A nanobody against the helical face of ComFB

The surface this nanobody covers on competence protein ComFB, from Bacillota, is built mostly from two helical stretches, with nonpolar side chains set among threonines and charged residues. Every structure and outcome here is computational, so a prediction rather than an assay decides each verdict.

The target sequence is: MGLLNENITKEEQNEMILANTAEELVIMTVNEVISKIDMCSCDICKLNACAIALNKLEPHYVTTTRGKLLAKIITEKMNYHTEVLVEVTKALLAVKENPLH

The starting nanobody is: QVQLQESGGGLVQAGGSLRLSCAASGSIGEILSAGWYRQAPGKQREFVAISNIFGIYYAGSVKGRFTISRDNAKNTVYLQMNSLEPEDTAVYYCNVLDVRGNYWGQGTQVTVSA

Numbering runs sequentially along each chain, not by an antibody scheme. In the binder's CDR1, E30 forms a salt bridge with target K36, and L32 lies against K36 and T89. In CDR2, I50 and N52 meet target T82, N52 and I53 meet L85, and F54 rests on M28 and T29. In CDR3, L97 covers target L85, V86 and T89, while V99 touches K36 and I37. Framework F47 reaches target N79. Each step mutates the best binder so far, which I call the parent sequence.

We begin in CDR3 with V99->A, and predicted binding is much weaker. Valine lies against target K36 and I37, whereas the alanine variant cannot be placed on the target with confidence. A single methyl group is probably too short to cover that patch.

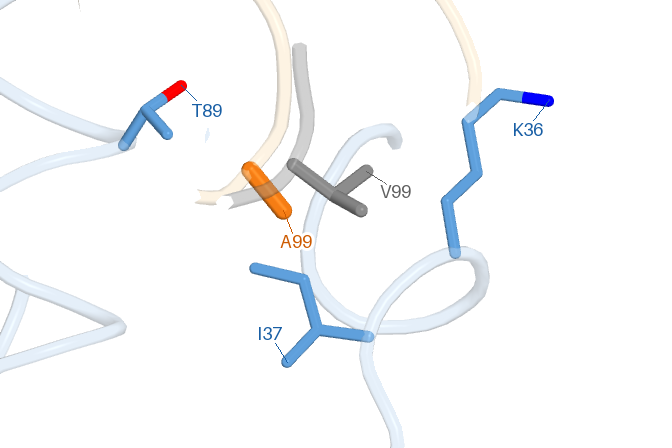
V99->A beside target K36, I37 and T89, with the old side chain gray, the new one orange and target residues blue. These views use one predicted model apiece and draw its polar contacts as dashes; the discussion ignores those that don't recur across predictions.

Next comes V99->T, and binding rises in the model. Threonine keeps valine's branched shape and both its contacts, with target K36 and I37. A hydroxyl may be comfortable near the lysine, but no new contact explains the gain. T99 joins the parent sequence.

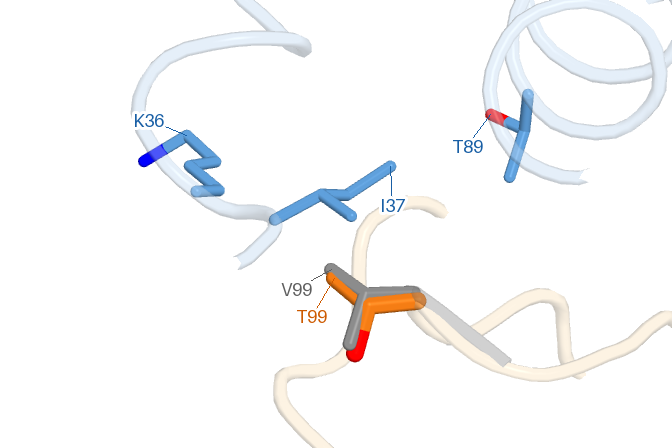
V99->T with target K36, I37 and T89.

With N52->G in CDR2, the binder likely ranks far below the parent sequence. The asparagine donates or accepts a hydrogen bond at target T82 and leans on L85; with glycine, no reliable complex emerges. Glycine removes both interactions and may also loosen the loop.

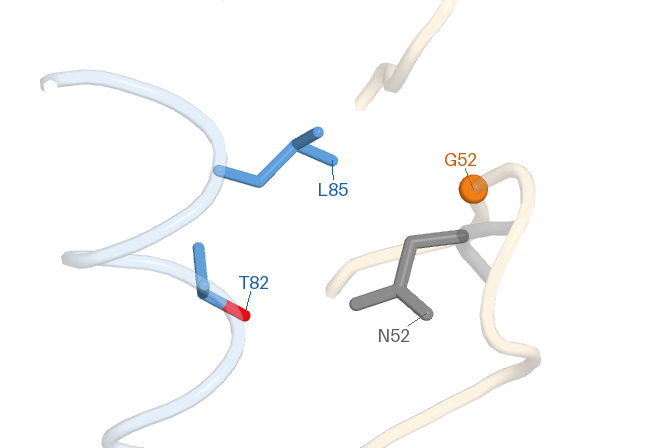
N52->G near target T82 and L85.

When F54->L is introduced, modelled binding declines sharply. The phenylalanine ring lies on target M28 and T29, and the leucine variant finds no convincing position. Leucine is still hydrophobic, so I suspect the ring's breadth and flatness matter.

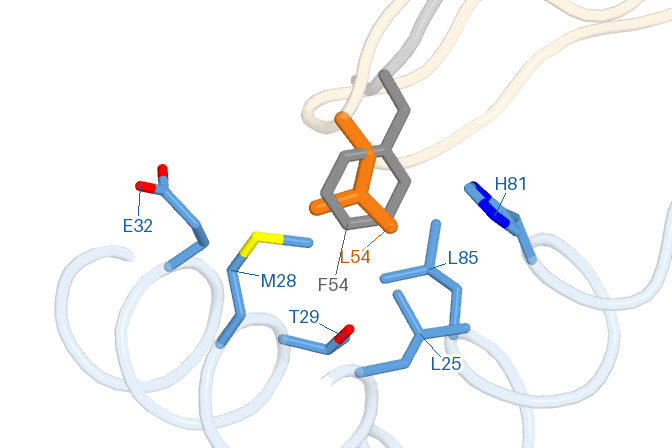
F54->L among target L25, M28, T29, E32, H81 and L85.

Compared with the parent sequence, the binder carrying D98->Q shows a large loss of predicted affinity. This CDR3 aspartate only grazes target T89, yet the glutamine variant's placement is uncertain. The contacts do not account for this, though the aspartate might help shape the loop.

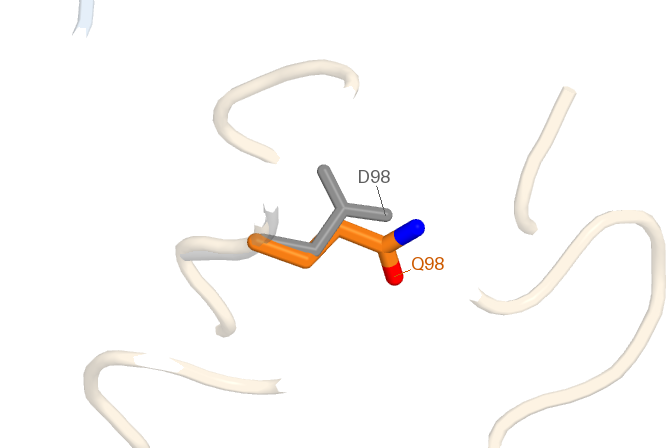
D98->Q, with no target residue close enough to be drawn.

With L97->I and R100->I together, computed binding trails the parent sequence by a wide margin. L97 sits on target L85, V86 and T89, R100 just brushes L93, and the double mutant yields no dependable complex. Isoleucine branches closer to the backbone than leucine and may fit poorly at 97, but either mutation could be responsible.

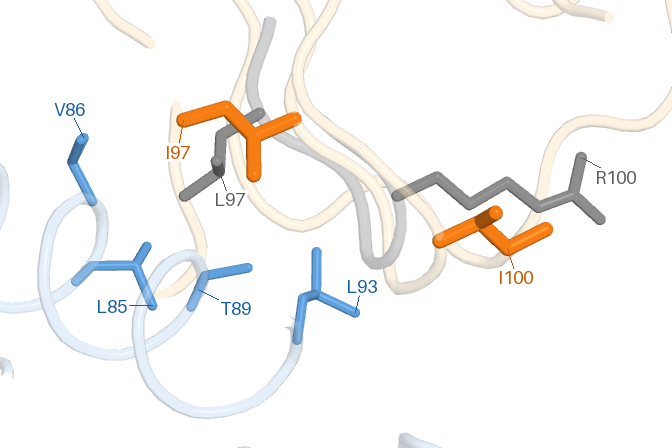
L97->I and R100->I with target L85, V86, T89 and L93.

For F54->I, predicted binding is far lower. The ring's contact with target M28 and T29 gives way to an interface that cannot be modelled with confidence. As with leucine, a compact branched chain seems a poor substitute for an aromatic face.

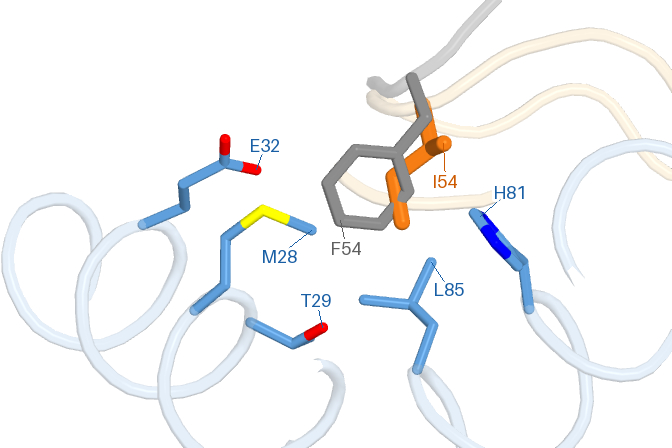
F54->I beside target M28, T29, E32, H81 and L85.

We try L97->H, and binding drops steeply in the model. Leucine fits against target L85, V86 and T89, while the histidine variant has no settled arrangement. A rigid, polar ring plausibly suits neither the shape nor the chemistry of this largely nonpolar spot.

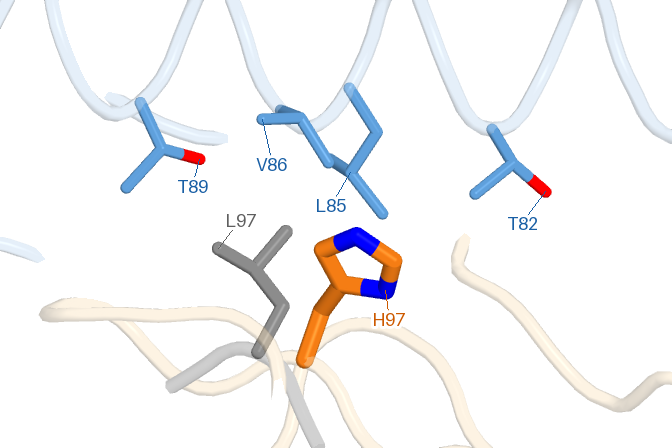
L97->H facing target T82, L85, V86 and T89.

With L97->F, the binder is expected to rank well below the parent sequence. Again, no trustworthy complex replaces leucine's contacts with target L85, V86 and T89. Phenylalanine is nonpolar, which suggests that size and shape count here as well as hydrophobicity.

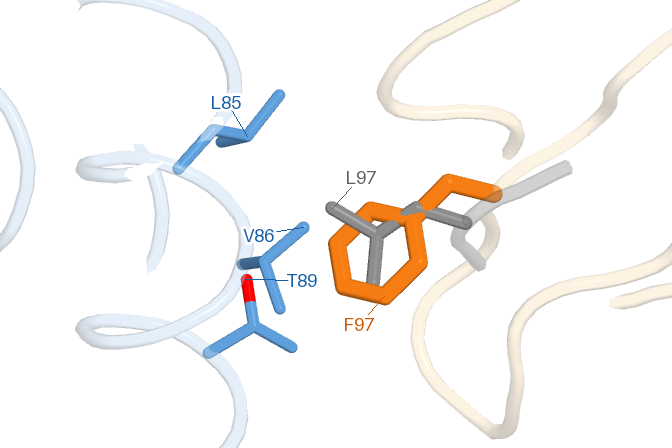
L97->F facing target L85, V86 and T89.

When F54->M goes into the parent sequence, predicted binding declines, plainly but not drastically. Methionine keeps the contact with target T29 and gives up M28. Its flexible chain may adapt better than leucine or isoleucine while still covering less than the ring.

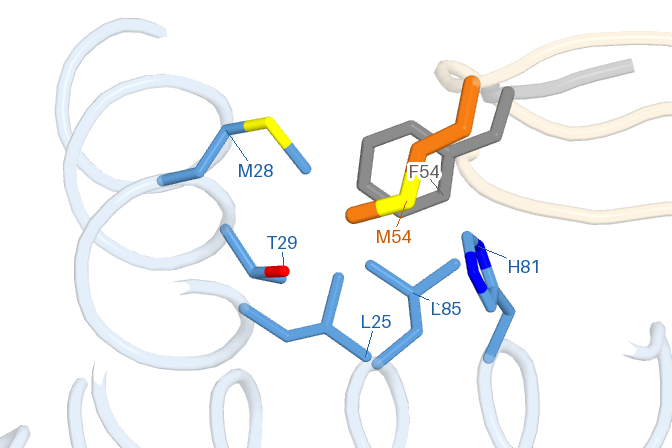
F54->M among target L25, M28, T29, H81 and L85.

The binder carrying F54->W and R100->K shows a gain in predicted affinity over the parent sequence. Tryptophan retains target M28 and T29, adds H81 and L85, and forms a hydrogen bond to E32. Its broad indole can bridge the two helical stretches and offers an NH that phenylalanine lacks. Lysine at 100, like arginine, only skims target L93. The new contacts all belong to W54, but without the single mutants I cannot divide the credit. Both mutations are carried forward.

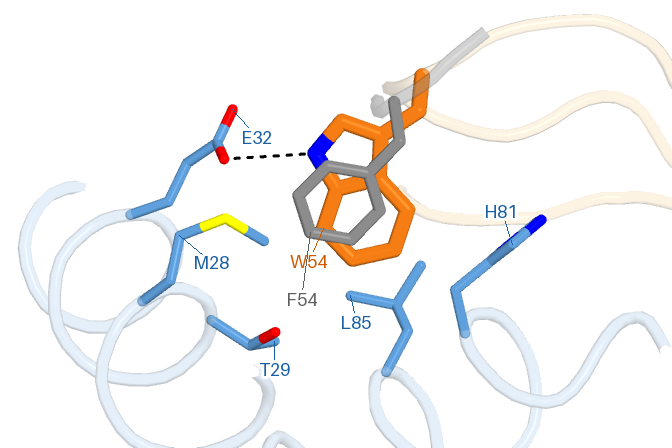
F54->W with target M28, T29, E32, H81 and L85.

With Y57->L and L97->V, modelled binding falls far short of the parent sequence. Y57 in CDR2 rests on target H81 and L97 on L85, V86 and T89, and the variant cannot be positioned reliably. One mutation removes an aromatic neighbor of the histidine and the other shortens a central side chain, so either or both may be costly.

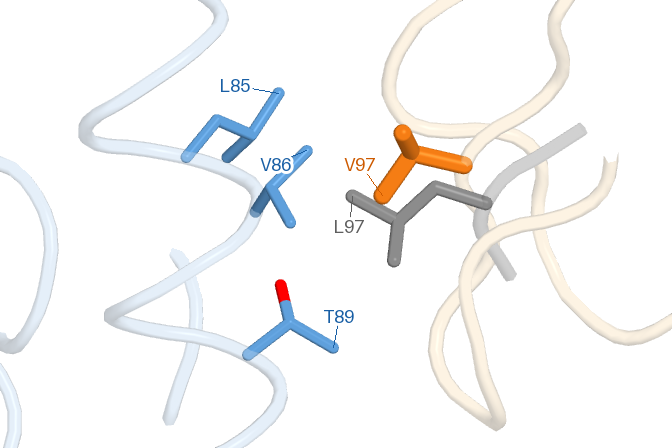
L97->V near target L85, V86 and T89.

For L97->Y, computed binding is much lower. Where leucine meets target L85, V86 and T89, tyrosine gives no well-defined complex. It presumably shares phenylalanine's awkward bulk and brings a hydroxyl that needs a partner.

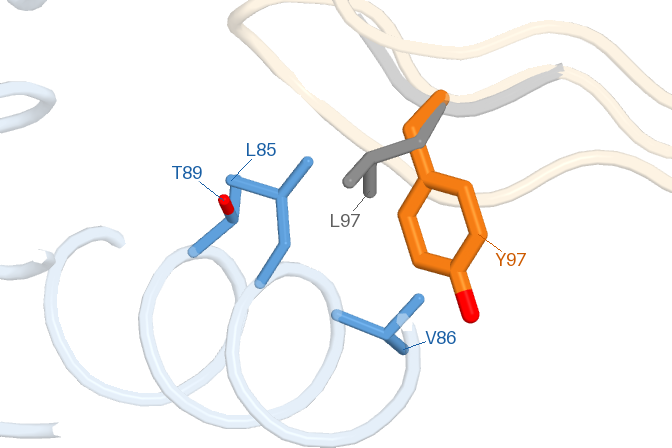
L97->Y, with the variant laid onto the earlier design's pose beside target L85, V86 and T89.

We try N102->E in CDR3, and binding rises in the model. The asparagine makes only glancing contact with target V86, whereas glutamate lies against K90 and forms a salt bridge with it. The extra length and negative charge appear well matched to this lysine at the edge of the interface. E102 enters the parent sequence.

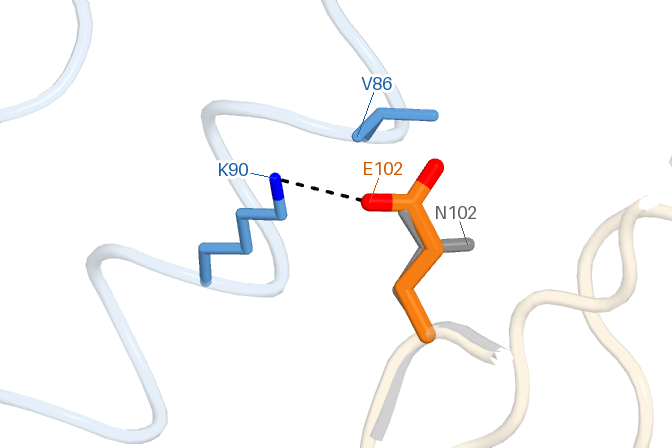
N102->E with target V86 and K90.

With L97->R, the binder likely ranks far beneath the parent sequence. Leucine's contacts with target L85, V86 and T89 give way to another uncertain complex. Arginine is long and charged, and these residues offer no acid to pair with it.

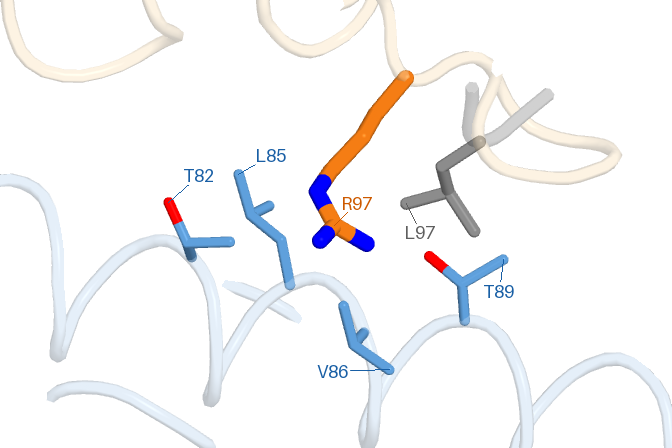
L97->R facing target T82, L85, V86 and T89.

When S33->L and T99->I are introduced together, predicted binding declines markedly. In CDR1, serine scarcely reaches target T82 and L85, and leucine now presses against both. Isoleucine at 99 keeps target I37 but loses K36. Elsewhere, binder E30 loses its packing against K36, and Y57 comes away from H81. The added bulk may shift the whole binder, so that a closer contact in one place costs several others, though I cannot say which mutation does it.

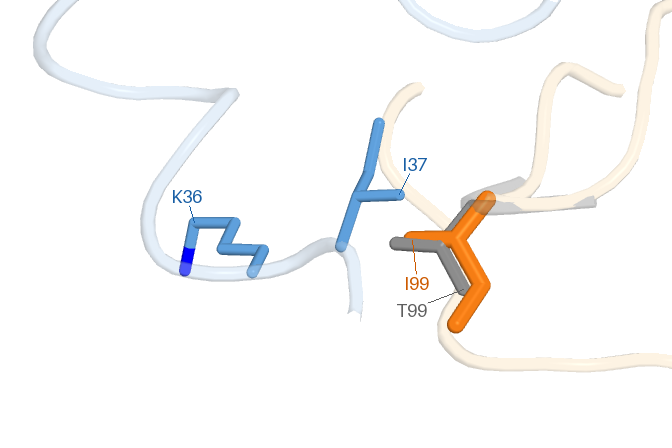
T99->I beside target K36 and I37.

The best design overall carries F54->W, V99->T, R100->K and N102->E. It is predicted to bind far better than the starting nanobody, and its modelled interface is moderately confident.

Its sequence is: QVQLQESGGGLVQAGGSLRLSCAASGSIGEILSAGWYRQAPGKQREFVAISNIWGIYYAGSVKGRFTISRDNAKNTVYLQMNSLEPEDTAVYYCNVLDTKGEYWGQGTQVTVSA

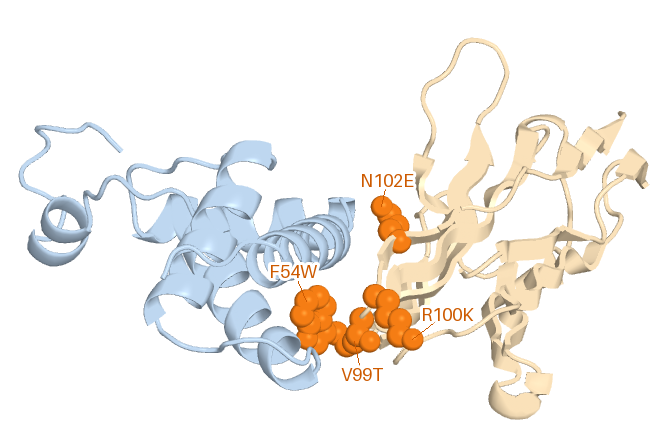
The whole final complex, with the target pale blue, the binder pale orange and the side chains that differ from the start as orange spheres.

What the predictions favor on this target is a closely fitted nonpolar center with polar partners around it. Target L85, V86 and T89 are best served by leucine at binder position 97. Rings and arginine fare badly there, as do isoleucine and valine, although those two appear only alongside other mutations. Position 54 favors a broad aromatic over target M28 and T29, with tryptophan also reaching H81, L85 and E32, and it does poorly with leucine, isoleucine or methionine. Position 99 favors a small branched side chain against target K36 and I37, threonine ahead of valine, with alanine apparently too small.

Around that center, the favored design pairs binder E30 with target K36 and binder E102 with target K90, keeps the hydrogen bond from binder N52 to target T82, and leaves binder Y57 against target H81. The predictions argue against stripping the side chain from 52 or enlarging 33 and 99 together, and for keeping D98 even though it hardly meets the target.